The target was an SOS response-associated peptidase family protein from Brevundimonas sp.

Target sequence: MRPSWPLRFGFPPPAPKRPPVINFRSEGRRFSNGPAGGRCLVPVSGFYEFTGTKYPKTRWVLRGVDQPFVALAAIWRAGADGAPDAFSLLTAGPGPDVAPYHDRGVIPLPPAAWADWLFDRRPAGELLAPPPAGTLVAEPAPRGG

Starting minibinder sequence: MSEKEAVVVVLSDDGKVALRPASLLGAPSREDFDAFIRALVENGVIKNPYRDEDGDIYAYYAR

Predicted complex (target, then binder):
Amino acid sequence: MRPSWPLRFGFPPPAPKRPPVINFRSEGRRFSNGPAGGRCLVPVSGFYEFTGTKYPKTRWVLRGVDQPFVALAAIWRAGADGAPDAFSLLTAGPGPDVAPYHDRGVIPLPPAAWADWLFDRRPAGELLAPPPAGTLVAEPAPRGG
Amino acid sequence: MSEKEAVVVVLSDDGKVALRPASLLGAPSREDFDAFIRALVENGVIKNPYRDEDGDIYAYYAR
């Protein structure tokens, strides 16, 4: 059988009129693989952070230093009753590279951790940490014209 | 954005690794995505990746 519908970014809202759950706090949680969902990796070219106390905020893009992509730790869940499967990006504390921009961050995993994360070979708490200083670089990313 | 490869790498219910299409902004370009696939192979996450006739990439568990 060919793959089902594309995975939707964001778990269904927890209540009517609430936004989808696109970020999921990782602290103190177990993330096990099973038929209803599991651990996953999401390659991205970068991710945005915003600074400033007044609108419009300054937008920044963070990317891996000398890397064409980073692989973000995430979880997915199977959809029920014809709904598409969905995924959400895990977050943790910001780490040294993100801290100047926000007090939370998505979690780029180094390649050495990918298999351990995906295959549940190590506890989530050992893997889901902000990357060390020098892993990410931020550049101004004004919204397009 | 043009020419993006938006996927999520999952362990499917049959124990294989799949690169499933996803609805995501910020996905890498096709060139950078091919580098990601090579990195998955190099780090023992997948083996024998292939593209089907629609251009979608599939891969299976590297043991």

All structures and changes in binding described here came from computation, not from measurement.

The predicted outcome of the first swap, A22V, was a loss of binding to the target. In the binder's second strand, A22 had rested against target F87. Valine kept that contact and reached target L7, but neighbouring binder S23 lost its backbone hydrogen bond to L7. The branched side chain may have disturbed the pairing of the backbones.

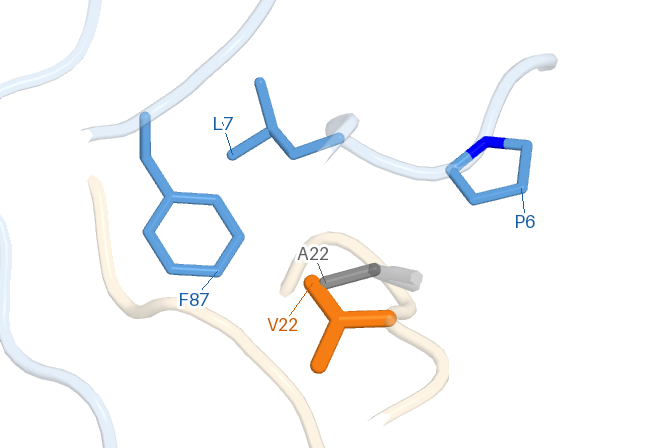
A22V is shown with the old side chain in gray, the new one in orange, and target P6, L7 and F87 in blue. Dashes in these pictures mark polar contacts in a single prediction; a bond that most other predictions lack is treated as absent in the text.

After V10N/Y58G/Y61Q, the binder was expected to hold the target far more loosely than the starting design did. Binder N10, in the first strand, still touched target W76 and added C40, while binder Q61 stayed against target F119. Position 58 had no lasting contact before or after. Burying a polar amide or placing glycine in a strand could have been costly, but no swap was isolated.

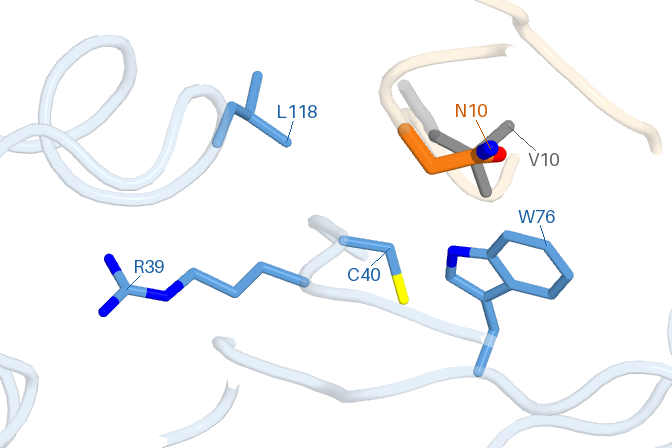
V10N is shown with target R39, C40, W76 and L118.

For L11M, the computed change in binding was negligible, and the swap was not kept. Leucine and methionine both lay against target F119 from the binder's first strand, suggesting that either hydrophobic side chain could cover that ring.

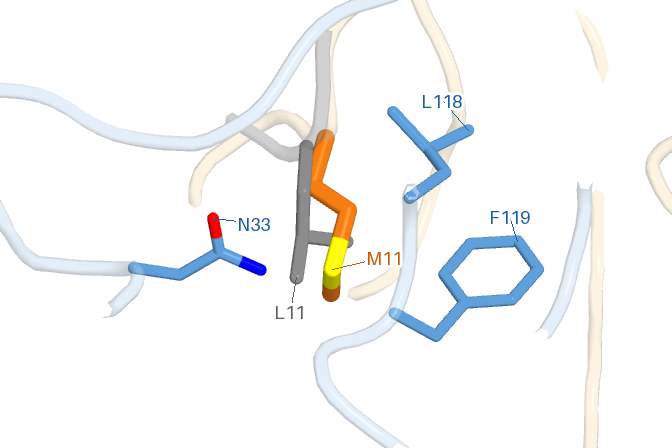
L11M appears beside target N33, L118 and F119.

Against the target, V45P made for a far worse predicted binder. V45, in a binder loop, had touched W114 and A115 on a target helix. The variant could not be placed reliably, so its contacts were unknown. Proline restricts the backbone and lacks an amide hydrogen, and it may have distorted the loop.

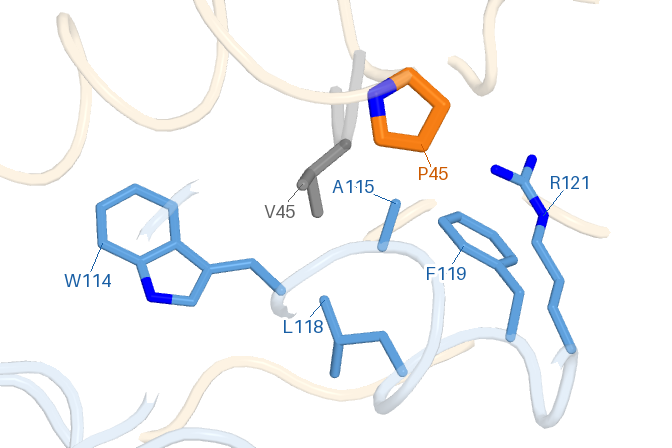
V45P is drawn with target W114, A115, L118, F119 and R121.

For the V8H variant, modelled binding deteriorated. V8, in the binder's first strand, had nestled among target L7, C40, V42 and F87, whereas histidine only grazed target L41, V42 and P43. The larger, more polar ring apparently could not occupy the hydrophobic pocket that had held valine.

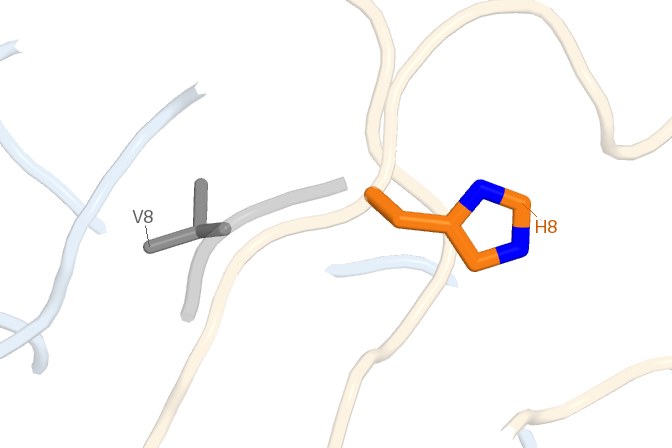
V8H is shown with the old binder laid onto the new pose and no target residue near enough to draw.

A22I/A27N/L40I greatly weakened predicted binding. Binder I22 touched target L7 as well as F87, while binder V8 lost contact with F87. In the binder's loop, N27 only brushed target S45, and in its helix, I40 met target W114 as leucine had. Crowding at position 22 would agree with A22V, although the other swaps may have contributed.

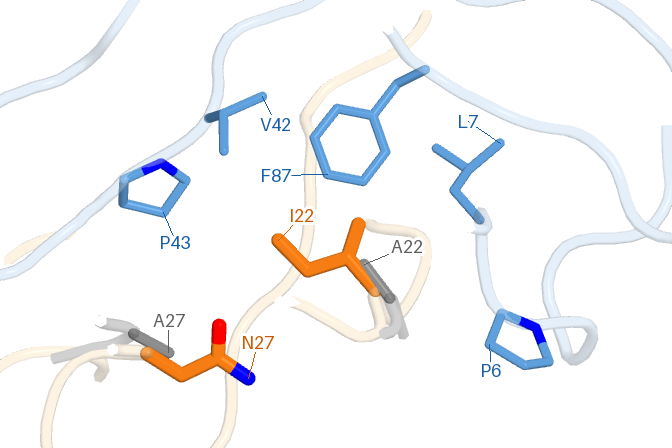
A22I and A27N appear with target P6, L7, V42, P43 and F87.

The computed outcome of V9W/F36L/V45L was a large loss of binding. Binder V9 had paired its backbone with target L41, binder F36 had lain against target P43, F69 and W114, and binder V45 had met target W114 and A115. No reliable arrangement of the complex emerged, so contacts could not show which change to this hydrophobic surface mattered.

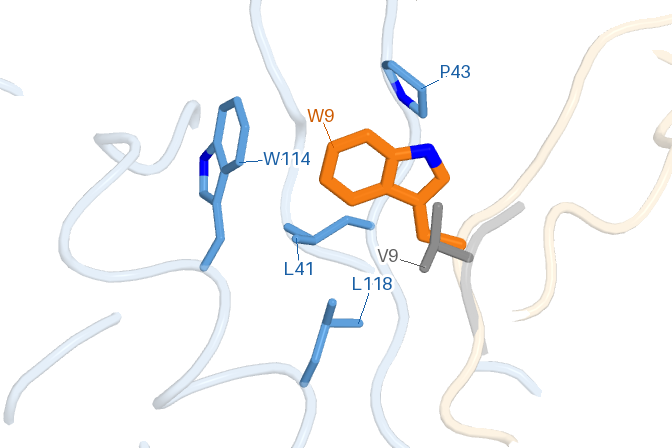
V9W is shown with target L41, P43, W114 and L118.

After V9T/G26E/F36Y, the binder was predicted to hold on about as tightly as the starting design, which remained the best design so far. Binder T9 kept the backbone hydrogen bond to target L41 but no longer packed against it, and binder Y36 kept phenylalanine's partners. In the binder's loop, E26 added contact with target G46 and a hydrogen bond to Y48, while binder R20 lost its salt bridge to target D85. Gains and losses may have cancelled.

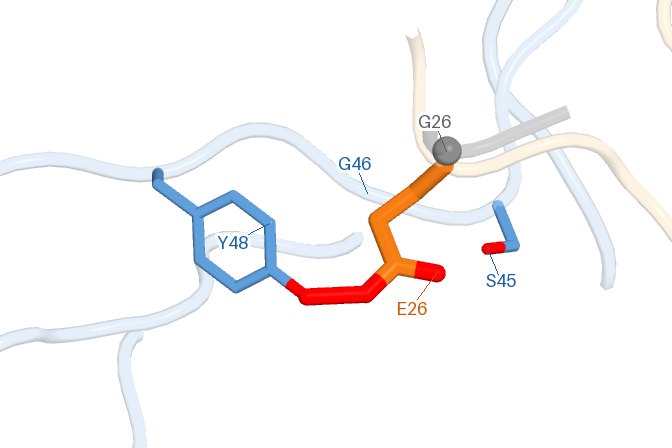
G26E is drawn beside target S45, G46 and Y48.

For A22M, the predicted change in binding was a steep decrease. Methionine still met target F87 and extended to V42 and P43, but binder L24 lost its hold on F87. Every larger residue tried at position 22 had appeared in a poorer variant, suggesting little room there.

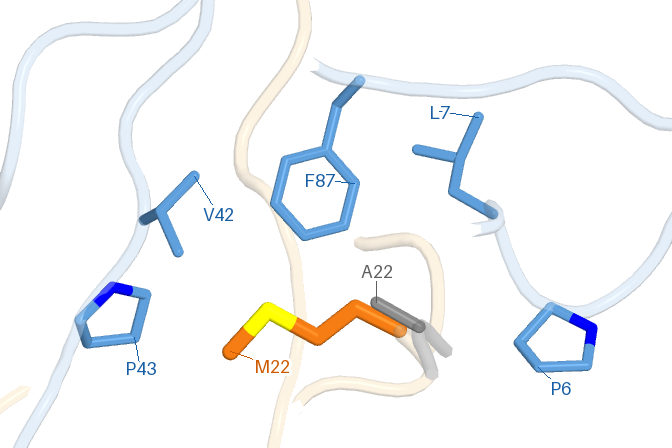
A22M appears with target P6, L7, V42, P43 and F87.

Y61M made for an essentially unchanged binder in the predictions and was not carried forward. From its binder loop, methionine leaned on target F119 as tyrosine had, so this contact did not seem to require an aromatic partner.

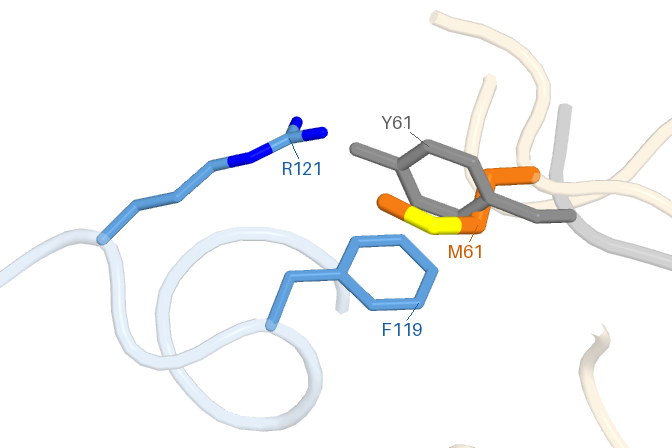
Y61M is shown beside target F119 and R121.

For the D56R/Y58W/Y61R variant, predicted binding improved, making it the best design so far. Positions 56 and 58, in the binder's fourth strand, had made no lasting target contact. Now R56 and W58 both lay against target W5, as did binder A18. Binder R61 kept the contact with target F119, despite the like charge of target R121 nearby. Arginine and tryptophan offer flat surfaces to an indole ring, so enclosing W5 was a plausible benefit, though no single swap could be credited.

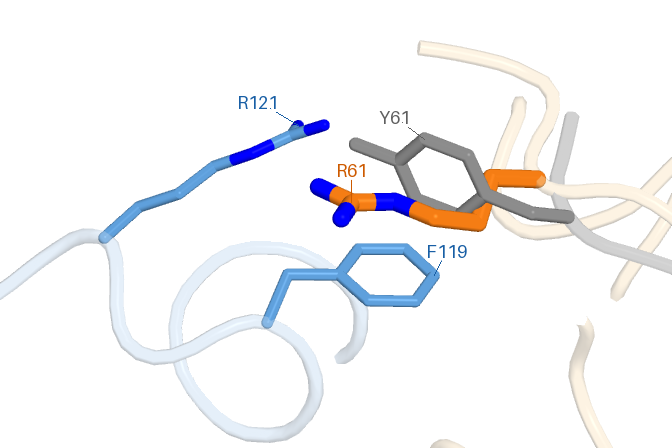
Y61R is drawn with target F119 and R121.

Added to that design, G26N strengthened modelled binding and was also kept. The binder's loop glycine had been hydrogen-bonded to target S45 through its backbone. Asparagine preserved this bonding, touched target V44 and formed a hydrogen bond to the backbone of target G46, while binder L24 regained target F87. A short amide seemed well suited to this exposed stretch of backbone.

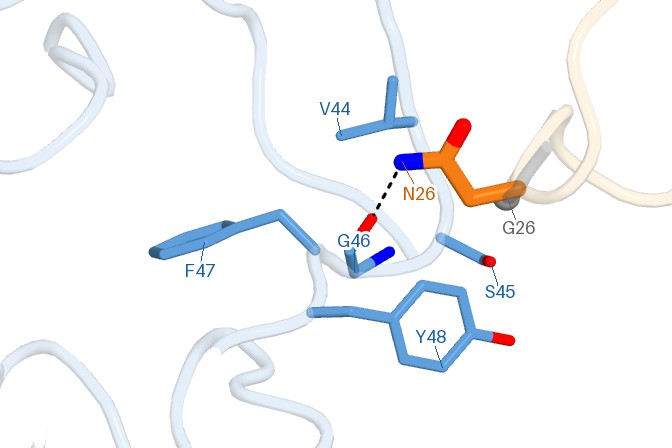
G26N appears with target V44, S45, G46, F47 and Y48.

The expected outcome of R20L was a loss of binding relative to the best design so far. From the binder's second strand, R20 had formed hydrogen bonds to the backbone of target S4 and W5 and a salt bridge with D85. Leucine merely rested against target P3 and W5. Losing those polar interactions probably outweighed the gains, which included a hydrogen bond from binder D13 to the backbone of target R2.

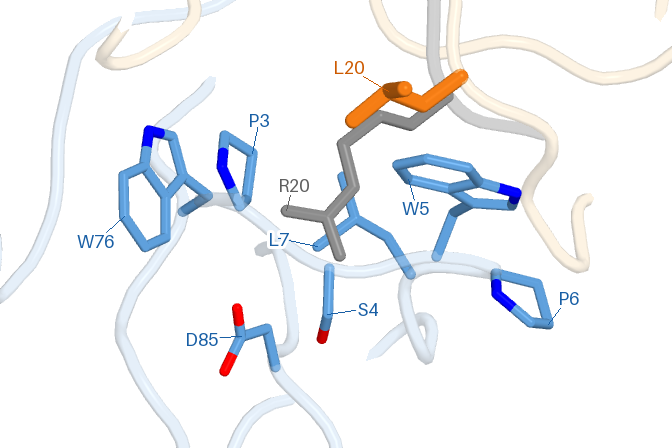
R20L is shown among target P3, S4, W5, P6, L7, W76 and D85.

After D13L, the modelled binder held the target about as tightly as the best design so far, and the swap was dropped. The binder's loop aspartate had only skimmed target P35, whereas leucine settled against it. This small, perhaps peripheral contact apparently added little.

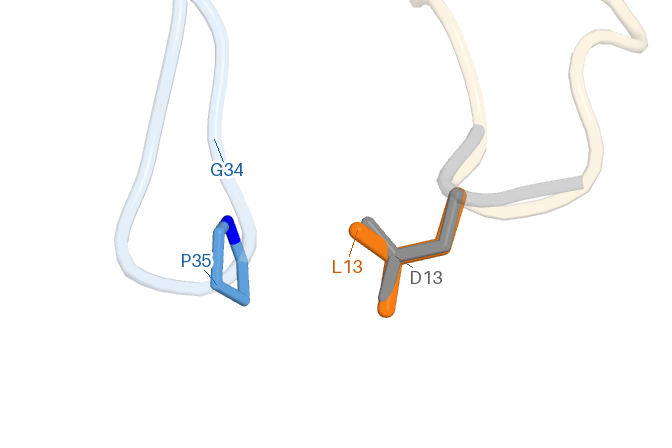
D13L is drawn beside target G34 and P35.

For V9W/V10R/F36V, the computed change in binding was a large decrease. Binder W9 kept its backbone bond to target L41, but its packing moved to P43. Binder R10 gained a salt bridge to target D85, binder V36 no longer reached target W114, and binder N26 lost its hydrogen bonding to target S45. Both variants containing V9W had fared much worse, hinting that bulk was unwelcome there, but both also replaced binder F36.

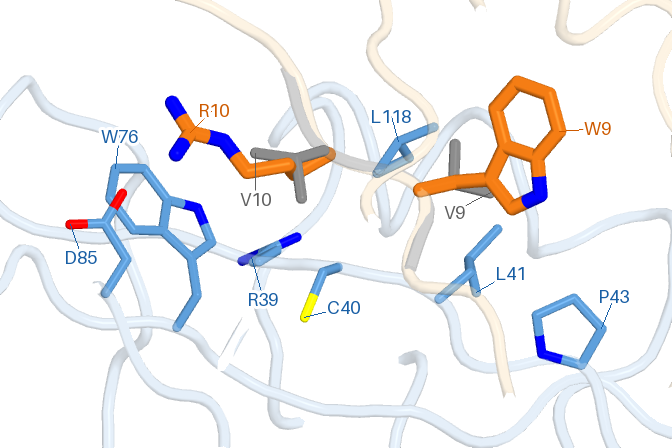
V9W and V10R appear with target R39, C40, L41, P43, W76, D85 and L118.

Against the target, N26W made for a worse predicted binder. Tryptophan spread across target V44, G46, F47, Y48 and L89 and kept the backbone bonding to S45. However, the hydrogen bond to target G46 disappeared, and binder L24 slipped off target F87. Broader packing did not seem to compensate for what asparagine had provided.

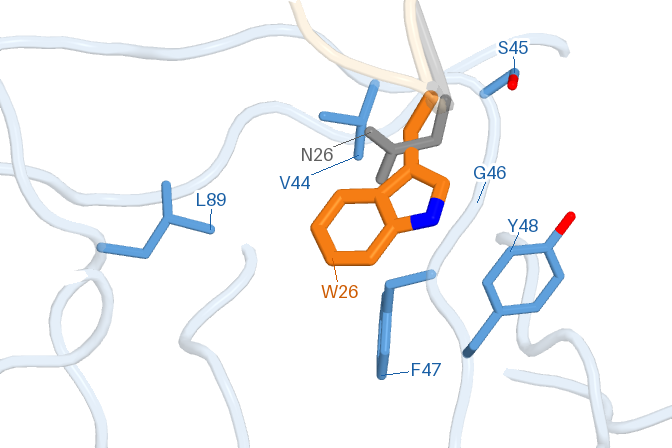
N26W is shown with target V44, S45, G46, F47, Y48 and L89.

For the E31V variant, binding was predicted to improve, and the swap was kept. Binder E31 had made no stable target contact, but valine settled against target P43, V44, S45 and F69. The binder's loop shifted, with P28 reaching target G46 and Y48 while binder N26 let go of target V44 and S45. A small hydrophobic side chain probably suited this largely nonpolar patch better than a charged one.

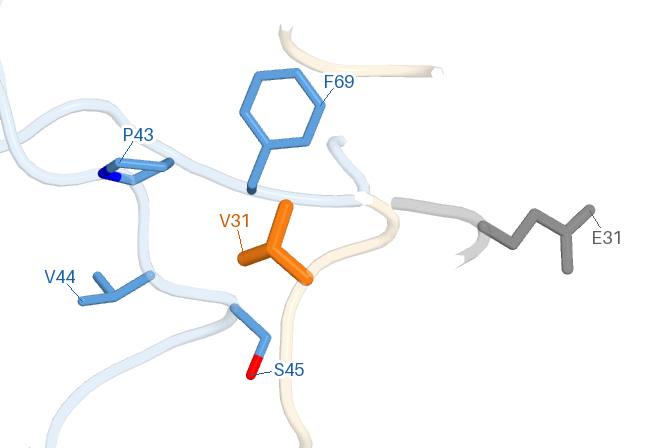
E31V is shown with the old binder laid onto the new pose, alongside target P43, V44, S45 and F69.

The best design overall carried G26N/E31V/D56R/Y58W/Y61R. It was predicted to bind far better than the starting design, and its interface was modelled with confidence.

Final sequence: MSEKEAVVVVLSDDGKVALRPASLLNAPSRVDFDAFIRALVENGVIKNPYRDEDGRIWAYRAR

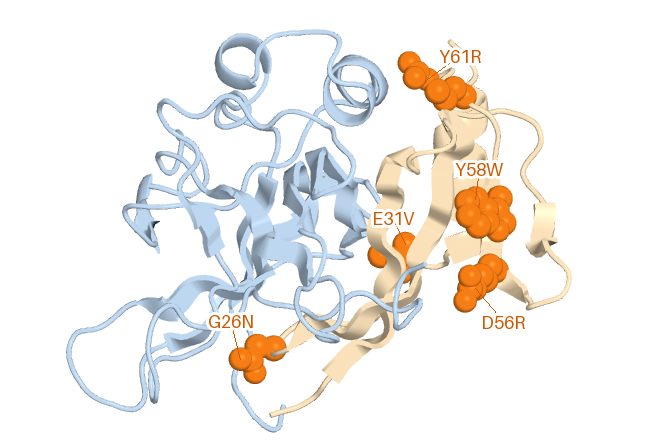
The whole final complex is shown with the target in pale blue, the binder in pale orange, and side chains that differ from the start as orange spheres.

Taken together, the predictions favored backbone pairing supported by compact hydrophobic side chains. Binder V9 and P21 paired with target L41 and L7, respectively. Binder V8 filled the pocket formed by target L7, C40, V42 and F87, binder V10 met target W76, and position 22 did best as alanine. Binder F36, A39, L40 and V45 together covered target P43, F69, W114 and A115, while positions 11 and 61 tolerated methionine against target F119.

Around that core, the predictions favored arginine at binder position 20 for target D85 and the backbone of S4 and W5, and valine at 31 for the patch by target F69. They also favored binder R56 and W58 against target W5, tested only together with binder R61. Asparagine did best at position 26, although its contacts did not survive the loop shift with E31V, leaving its final role uncertain. The predictions argued against larger residues at 22, histidine at 8, proline at 45, leucine at 20, tryptophan at 26, and combinations that enlarged position 9 while shrinking 36.